# A nanobody against a bacterial acetyltransferase

Our target is a ribosomal-protein-alanine N-acetyltransferase from Bacillales, or possibly one domain of it: METERFLLRQMTLEDSPAVFEIFSDPDVTKDMGEAPFEHVAQAEDVIRFMNSLYEQNQAIRWGIIKKEDSTLVGTCGYNGWETNRGSRGEIAYDLAKKHWRQGYMSEILKKVITFGFETMGLNRIEAFTYLDAAPSIRLLQKMGFQEEGILRGYAYSQGKYLDNRCFSLLKQEWEESMK

Our binder is a nanobody of 126 residues, which starts out like this: EVQLQASGGGLVQAGGSLRLSCAASGRTSSSYITAWFRQAPGKEREFVTAISDSNEVPSYTDSVKGRFTISRDNAKNTVYLEMNSLKPEDTAVYYCATGLSLFLNRRFRPSSFAYWGQGTQVTVSS

Modelled complex:
């Protein structure tokens, strides 16, 4: 799957050094409520974990490859979806800090959103942020997501329940925005 | 690869107790969360309780608070579920599951756990 500047592909263990670099940055991991990685083996575990979920039809997580130099700059996909009682999926994304503020994630998410609506057949795409995650909040608003409210005690992180903001985008809204 | 073995199920009268075990192998130095889920006939799999490797504060679904206790023995790579004051509505197949804590910053969904043990039946007679 491709955009102008990026290739989205399944990760392999050869991607472990790049994944380690992304999640060893405390600015990246703080919005996930986790400590930075200290060992490349933790990145290998992430790749194996996400590929196992993909094989079980539970989640999708692509590596984001910059075409210019073939470097992995982030990951994106869907943390899960529901098909039995609606058609909704939870979009997820991360980017190495050195690649922030260059329009990268907005370009990437346009393609991931299209995949969710057209290939996965979703009616609704959801996203969750911590209350003070301003860069992610601004990105979701830019992509046309509507904030629906605060989910109290929704996330469990480091032994605590934390509130999340819930954002959504409906297929009809997305189709109208493309007119 | 992470592998999980759940055991300890059985038949018990209402008000009784059981202890379930979830033994793990193939884990790395990563931080994991281990959870128990249960599935009654004709129902969806539901979260019961979880405990992380990195802290001792467990999480419980409301219907089991005060009756169930999750604990871990790191030397044995085993997580235990002590179930007390059992009720007929606790009857289900119980599954243990594990996943990386990095991706579990939300409420515990089955889709957040990549590694699952085989179920163990718990039956509570009235």
């Amino acid at each position: 799957m491709e955009t102008e500047r990026f290739l989205l592909r399944q990760m392999t263990l050869e991607d472990s050094p790049a994944v380690f670099e992304i999640f060893s940055d405390p600015d990246v991991t703080k919005d996930m409520g986790e400590a930075p990685f200290e060992h490349v083996a933790q990145a290998e575990d992430v790749i194996r974990f996400m590929n196992s979920l993909y094989e079980q039809n539970q989640a999708i997580r692509w590596g984001i490859i910059k075409k210019e130099d073939s470097t992995l700059v982030g990951t994106c996909g869907y943390n899960g979806w529901e098909t039995n009682r609606g058609s909704r999926g939870e979009i997820a994304y991360d980017l190495a800090k050195k690649h922030w503020r260059q329009g990268y994630m907005s370009e990437i998410l346009k393609k991931v959103i299209t995949f969710g609506f057209e290939t996965m057949g979703l009616n609704r795409i959801e996203a969750f942020t911590y209350l003070d995650a301003a860069p992610s909040i601004r990105l979701l608003q830019k992509m046309g997501f509507q904030e629906e409210g605060i989910l109290r005690g929704y996330a469990y992180s480091q032994g605590k329940y934390l509130d999340n903001r819930c954002f959504s985008l409906l297929k009809q809204e997305w189709e109208e925005s493309m007119k | 690869e992470v592998q999980l073995q759940a055991s300890g199920g059985g038949l018990v009268q209402a008000g009784g107790s059981l202890r379930l075990s979830c033994a793990a192998s193939g884990r790395t130095s990563s931080s994991y969360i281990t959870a128990w889920f249960r599935q009654a006939p004709g129902k969806e799999r539901e979260f019961v309780t979880a405990i992380s490797d990195s802290n001792e504060v467990p999480s419980y679904t409301d219907s089991v608070k005060g009756r169930f206790t999750i604990s871990r023995d790191n030397a044995k790579n085993t997580v235990y579920l002590e179930m007390n004051s059992l009720k007929p509505e606790d009857t289900a197949v119980y599954y243990c599951a594990t996943g990386l804590s990095l991706f579990l910053n939300r409420r515990f969904r089955p889709s957040s756990f990549a590694y699952w043990g085989q179920g163990t039946q718990v039956t509570v007679s009235s």

## The site

Picture a site with two sides. On one, a target helix presents the acidic Asp45 followed by the nonpolar Val46, Phe49, Met50 and Leu53, with a loop carrying Glu34 and Phe37 nearby. On the other, the target's strands display Glu90 and the aromatic rings of Phe128, Tyr154, Tyr156 and Tyr161.

In the starting design, the nanobody's third binding loop, CDR3, spans both sides. CDR1 reaches the target's Asp45, while CDR2 meets its Tyr156 and Tyr161. We number residues sequentially along each chain, without an antibody numbering scheme.

Every structure and every effect on binding here is computed, and none is measured. In each round, a script makes substitutions in the running best, and we compare the result with that design.

## CDR3 between the helix and the strands

We begin by changing the binder's leucine 102 to methionine and serine 112 to arginine. The pair is predicted to boost binding, and this becomes the running best.

Leu102 rests against the target's Met32, Glu34 and Phe37. The longer, more flexible methionine keeps these neighbors, reaches Phe23 and forms a backbone hydrogen bond to Glu34. Ser112 only grazes the target's Phe49, whereas arginine lies against Asn79 and makes a salt bridge with Glu90, which the binder's Arg109 gives up. Either substitution, or both, could account for the gain.

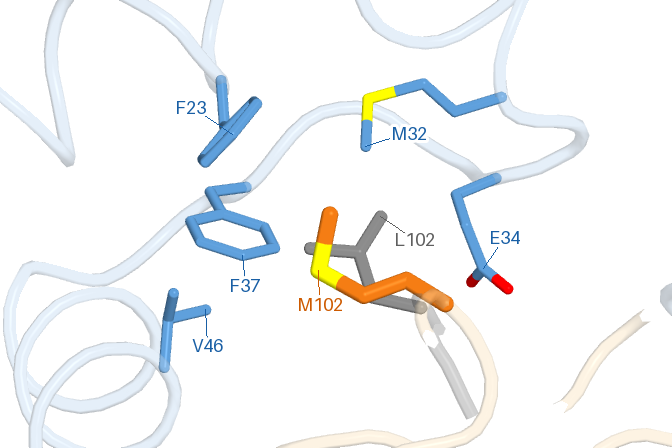
Leucine 102 to methionine near the target's Phe23, Met32, Glu34 and Phe37, with the old side chain in gray, the new one in orange and target residues in blue. Dashes in these pictures mark polar contacts in a single prediction; only those that persist from model to model count as bonds in the text.

Round two takes glycine 99 to alanine and asparagine 105 to arginine. The result scores far above the running best, so we carry both forward.

Alanine's methyl group settles against the target's Phe49, which glycine hardly reaches. Position 105 gives up asparagine's hydrogen bonds to the target's Met32, Tyr130 and Tyr156. In exchange, arginine pairs with Glu90 and lies along Phe128 and Tyr154, a natural setting for a long side chain with a flat, positive tip. The binder's Arg106 gains a backbone hydrogen bond with Tyr154, while Met102 loses its newly acquired contacts. Again, we cannot divide the credit.

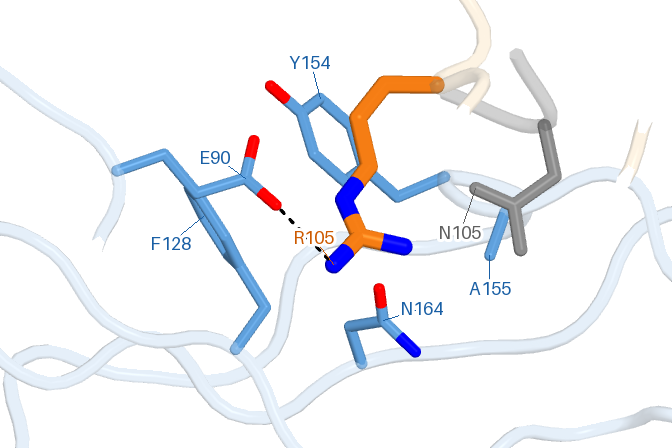
Asparagine 105 to arginine near the target's Glu90, Phe128 and Tyr154, with the old binder overlaid on the new pose.

In round three, leucine 100 goes to threonine and serine 101 to aspartate. This design is predicted to bind far worse, and we set it aside.

Leu100 normally covers the target's Asp45, Val46 and Phe49, while Ser101 just brushes Tyr156. The variant's placement is too uncertain for us to read new contacts. Plausibly, threonine offers too little nonpolar surface, or aspartate brings an unwelcome charge near the target's Glu34.

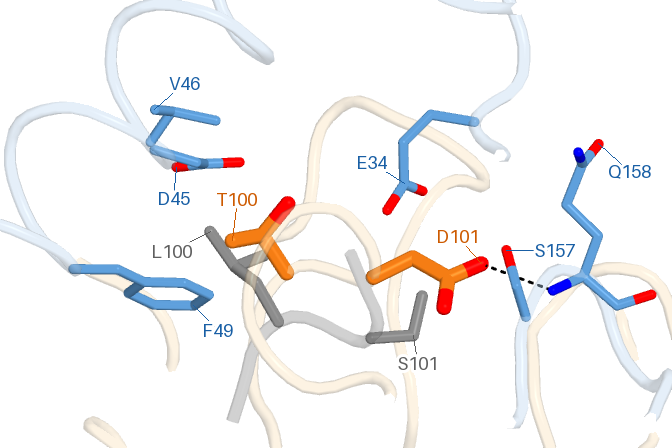
Leucine 100 to threonine and serine 101 to aspartate, with the target's Glu34, Asp45, Val46 and Phe49.

## Around Asp45, Glu90 and Glu34

Round four moves to CDR1, changing threonine 28 to histidine. Predicted binding is about the same, and we keep threonine.

Both side chains sit against the target's Ala41 and Asp45. Threonine hydrogen-bonds to Asp45, while histidine bonds to Arg48 instead, and the binder's Leu100 slips off Asp45. This looks like an even trade of polar partners.

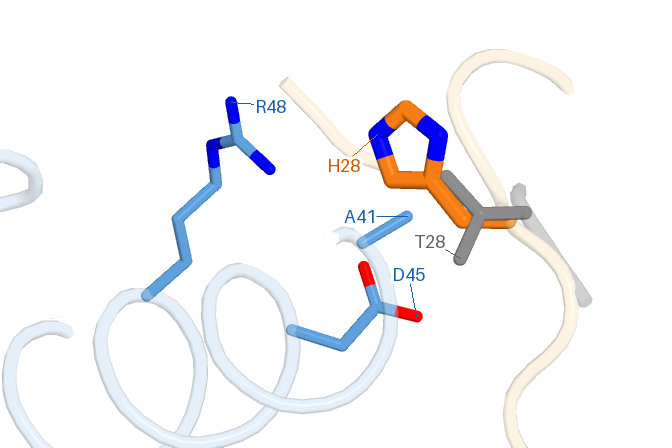
Threonine 28 to histidine beside the target's Ala41, Asp45 and Arg48.

Next comes arginine 105 to proline, which is predicted to diminish binding. Arginine stays.

Proline makes no lasting contact with the target, so the bridge to Glu90 and the packing against Phe128 and Tyr154 disappear. The binder's neighboring Arg106 also loses its backbone bond with Tyr154. This single substitution supports a real contribution from Arg105, although proline's constraint on the backbone may add to the cost.

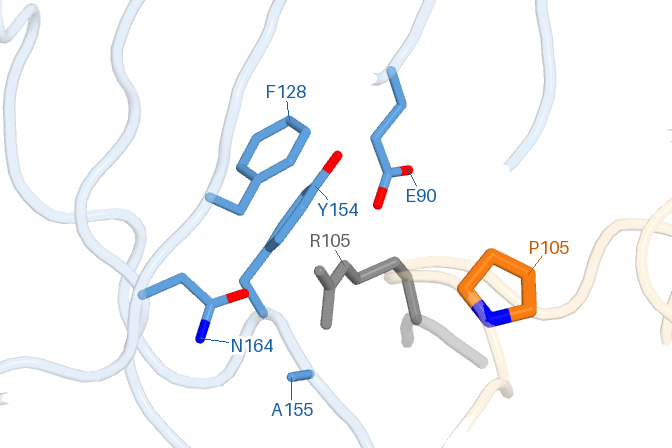
Arginine 105 to proline, with the target's Glu90, Phe128 and Tyr154.

Round six changes arginine 112 to methionine. It scores below the running best, and we do not keep it.

Methionine is long but uncharged. It cannot replace the salt bridge to the target's Glu90, and it merely skims Phe49. The binder's Arg105 and Tyr115 lose contacts too. We can infer that length alone is insufficient here, and that the positive charge matters.

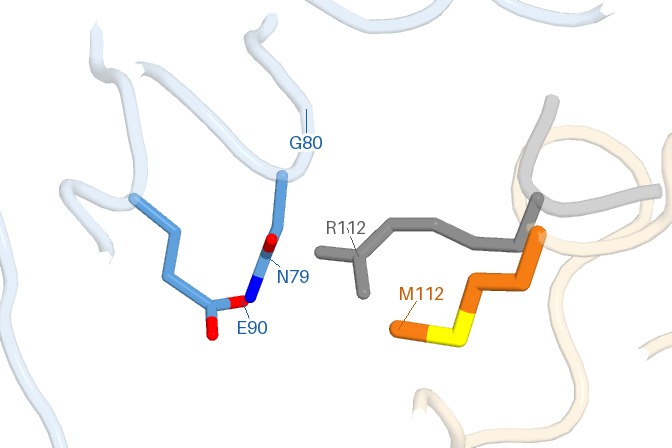
Arginine 112 to methionine near the target's Asn79, Gly80 and Glu90.

For round seven, we have serine 101 to histidine together with alanine 114 to isoleucine. The variant scores far below the running best and is dropped.

Histidine actually touches more than serine does, packing against the target's Glu34 and Tyr156 and making a backbone hydrogen bond to Glu34. But Ala114 fits against the target's Phe49 and Leu53, with a backbone bond to Gln56, and isoleucine retains only Phe49. The whole nanobody shifts, and its Thr28 and Ser30 lose their hydrogen bonds to Asp45. Added bulk at either position may be pushing it out of place.

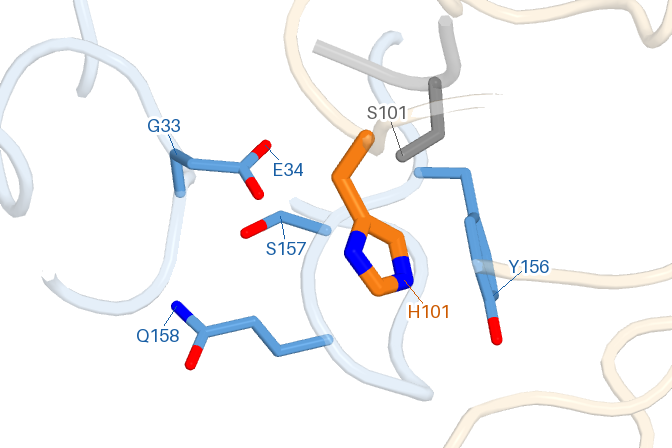
Serine 101 to histidine, with the target's Glu34 and Tyr156.

## Along the helix and out to CDR2

In round eight, phenylalanine 113 becomes tyrosine. The design scores level with the running best, which stands.

Phenylalanine only grazes the target's Leu53 and Gln56, and tyrosine only grazes Leu53. With the ring so little involved, the added hydroxyl apparently has nothing to offer the interface.

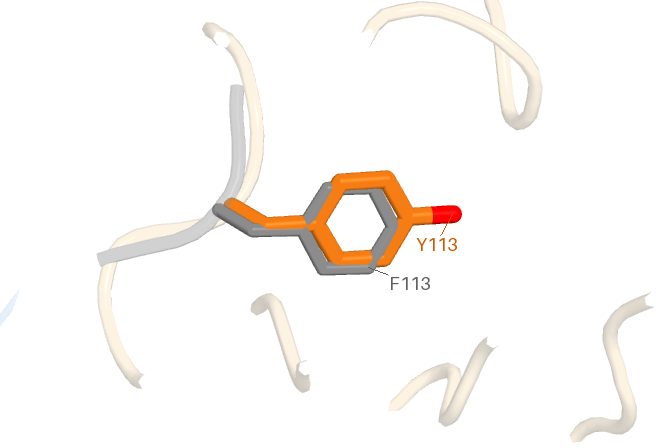
Phenylalanine 113 to tyrosine, with no target residue near enough to be drawn.

Round nine changes asparagine 55 to glycine in CDR2. Predicted binding hardly moves, so asparagine remains.

Neither residue holds a contact with the target. Nearby, the binder's Pro58 picks up packing against the target's Tyr156 and Tyr161, while its Ser52 leaves Tyr156. The loop seems to rearrange without a net benefit.

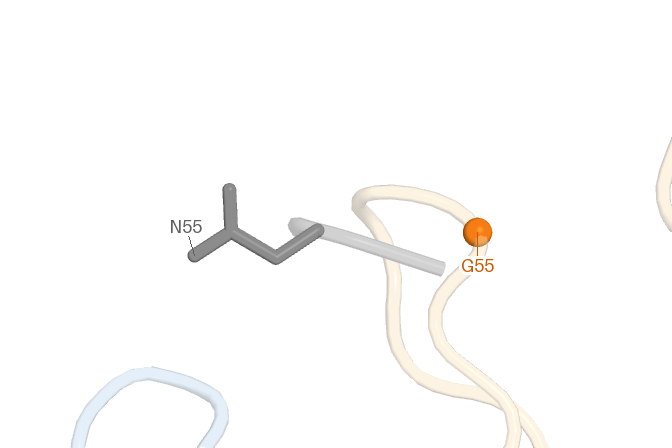
Asparagine 55 to glycine, with the old binder overlaid on the new pose and no target residue close enough to show.

Round ten combines serine 29 to asparagine with arginine 112 to asparagine. Together they are predicted to diminish binding sharply, and both are discarded.

Position 29 is at the fringe of the target's Gln42 before and after. At 112, the short, neutral asparagine loses the bridge to Glu90, and the binder's Arg105 and Arg106 lose contacts with Tyr154. That agrees with the methionine result, and suggests that Arg112 helps seat the rest of the loop. We cannot exclude a cost from position 29, however.

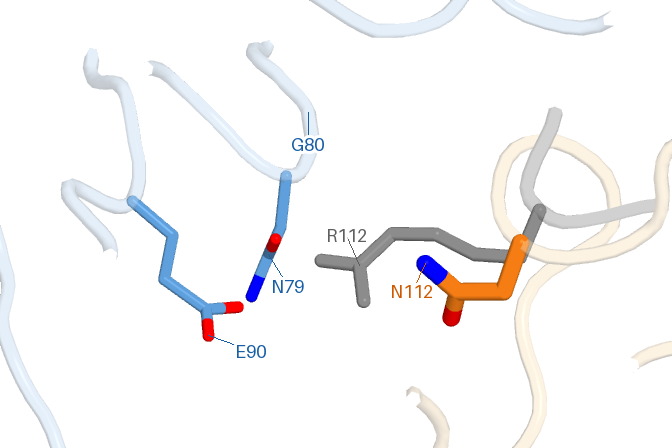
Arginine 112 to asparagine, with the target's Asn79, Gly80 and Glu90.

With serine 30 to asparagine, round eleven gives essentially unchanged predicted binding. We stay with serine.

Serine hydrogen-bonds to the target's Asp45. Asparagine preserves that bond and adds others to Gln42, and the binder's Ser29 and Tyr32 gain bonds as well. Why no benefit? Perhaps these polar groups are just as well satisfied by water, so pairing them earns little.

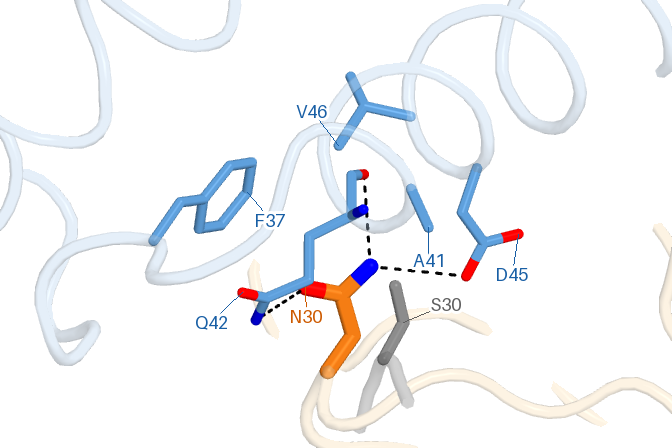
Serine 30 to asparagine beside the target's Gln42 and Asp45.

## The face around Phe49

Round twelve takes phenylalanine 103 to isoleucine. The nanobody is now predicted to bind much worse, so phenylalanine stays.

The ring spans the target's Val46, Phe49 and Met50. Isoleucine keeps Phe49 and Met50 but loses Val46, and across the site the binder's Arg105 loses its bridge to Glu90. Both side chains are hydrophobic, so size and shape are the likely issue. The broad ring may fill this patch and position the loop at the same time.

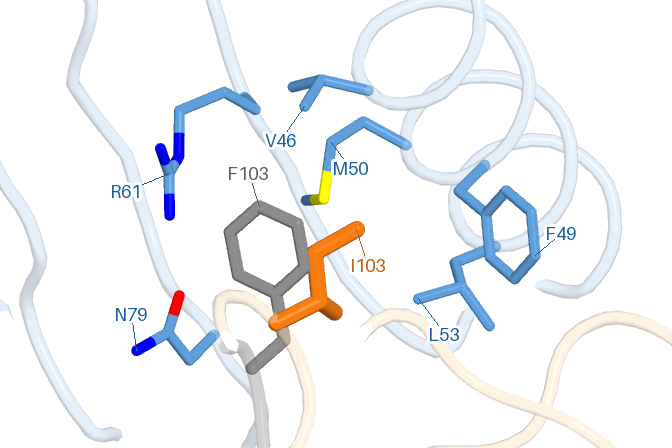
Phenylalanine 103 to isoleucine, with the target's Val46, Phe49 and Met50.

In round thirteen, serine 111 goes to threonine and alanine 114 to leucine. This pair scores far below the running best and is left behind.

Position 111 makes only glancing contacts either way. Leu114 abandons alanine's place at the target's Phe49, Leu53 and Gln56, and ends up against Asp45. As in round seven, the nanobody shifts and its Thr28 and Ser30 lose their bonds to Asp45. The repetition suggests that position 114 has little room, although neither larger residue is tested alone.

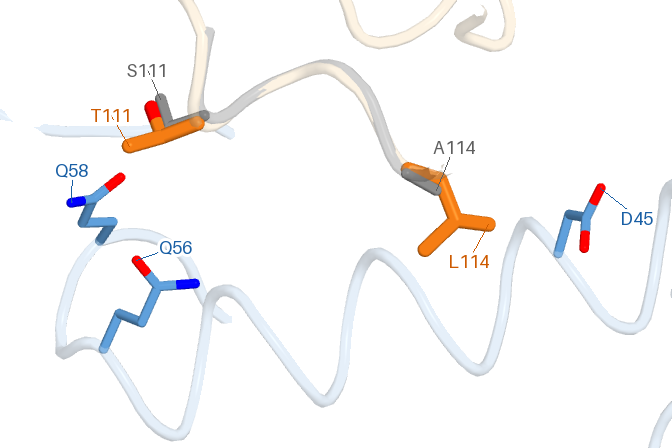
Alanine 114 to leucine and serine 111 to threonine near the target's Asp45, Gln56 and Gln58, with the old binder overlaid on the new pose.

## Beside the target's tyrosines

Round fourteen changes asparagine 55 to histidine. It scores on a par with the running best, and we do not adopt it.

Histidine, like asparagine and glycine, finds no stable partner on the target. This position appears indifferent to the side chains tried.

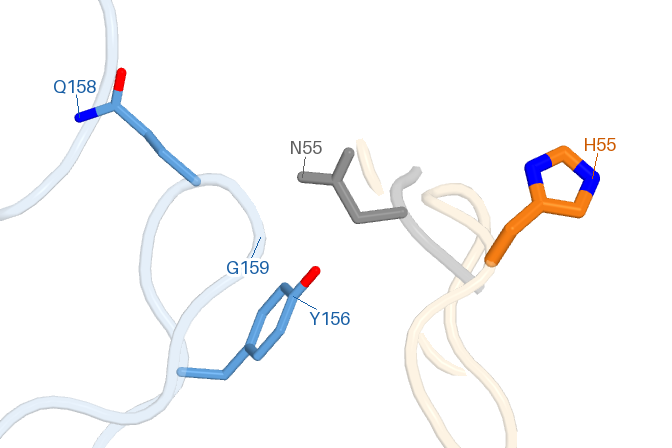
Asparagine 55 to histidine, with the target's Tyr156, Gln158 and Gly159.

In round fifteen, arginine 106 becomes proline. Predicted binding holds roughly steady, and the running best is unchanged.

Proline still packs against the target's Tyr154 and Tyr161, though the backbone hydrogen bond with Tyr154 is gone. So the charge at 106 seems dispensable. Compare position 105, where the same substitution removes both a salt bridge and the packing.

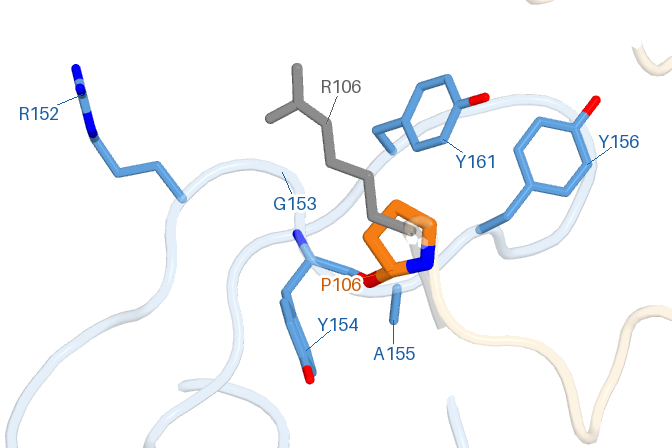
Arginine 106 to proline, with the target's Tyr154 and Tyr161.

Round sixteen changes arginine 107 to proline. The design is predicted to bind better and becomes the running best.

Neither residue makes a sustained contact with the target, so direct contacts do not explain the result. Nearby, the binder's Phe108 gains packing against the target's Tyr161 and its Ser111 against Gln58, while Arg106 loses packing against Tyr154. Proline may stiffen the loop in a suitable shape, but that is an inference.

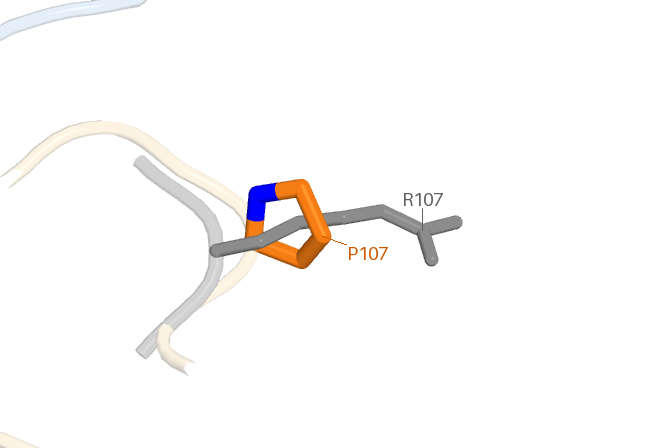
Arginine 107 to proline, with no target residue within drawing distance.

## CDR2 and the helix

Round seventeen pairs glutamate 56 to asparagine with leucine 100 to serine. This is predicted to diminish binding greatly, and we keep neither substitution.

Glu56 only brushes the target's Gly159, and asparagine has no steady partner. Ser100 retains the target's Phe49 but loses leucine's contacts with Asp45 and Val46, and the binder's Ser30 also lets go of Asp45. As in round three, a smaller, polar residue at 100 accompanies a large drop. Lost nonpolar packing is a plausible cause, though each round includes another substitution.

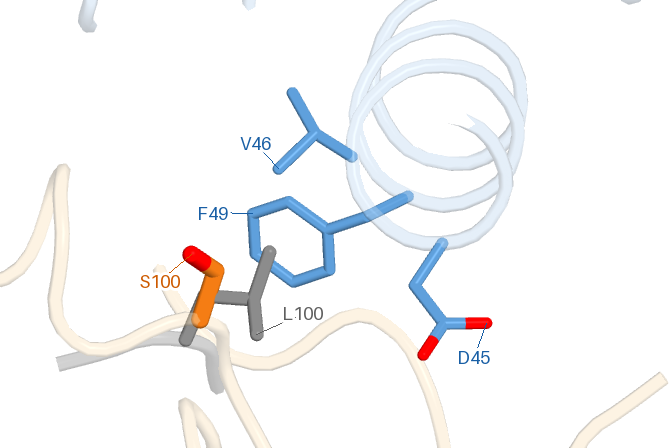
Leucine 100 to serine, with the target's Asp45, Val46 and Phe49.

## What this target asks of a binder

The overall best comes from round sixteen. It scores far above the starting design and has a confidently modelled interface. It carries glycine 99 to alanine, leucine 102 to methionine, asparagine 105 to arginine, arginine 107 to proline and serine 112 to arginine.

Here is its sequence: EVQLQASGGGLVQAGGSLRLSCAASGRTSSSYITAWFRQAPGKEREFVTAISDSNEVPSYTDSVKGRFTISRDNAKNTVYLEMNSLKPEDTAVYYCATALSMFLRRPFRPSRFAYWGQGTQVTVSS

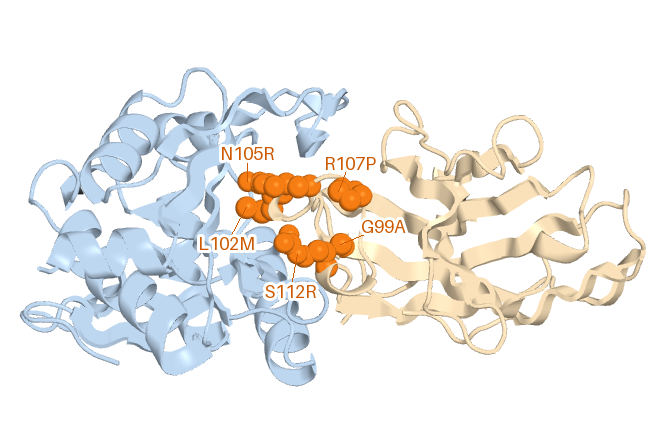
The whole final complex, with the target in pale blue, the binder in pale orange and the side chains that differ from the start as orange spheres.

The predictions favor a CDR3 that holds both sides of the site. Against the target's Val46, Phe49 and Met50, they favor a broad aromatic ring at binder position 103 and probably a leucine-sized nonpolar side chain at 100. Small alanines at 99 and 114 fit beside Phe49. Met102 covers the target's Glu34 and Phe37, though its own contribution is never isolated.

Across the site, they favor arginines at binder positions 105 and 112, both paired with the target's Glu90, and a proline at 107 that may shape the loop. Polar residues at binder positions 28 and 30 meet the target's Asp45, but extra hydrogen bonds there bring no predicted gain. Positions 55, 106 and 113 tolerate the substitutions tried.

The predictions argue against removing either arginine from Glu90 or trading the ring at 103 for isoleucine. Less directly, they also warn against making 100 small and polar, putting a bulky or acidic side chain at 101, or enlarging the alanine at 114.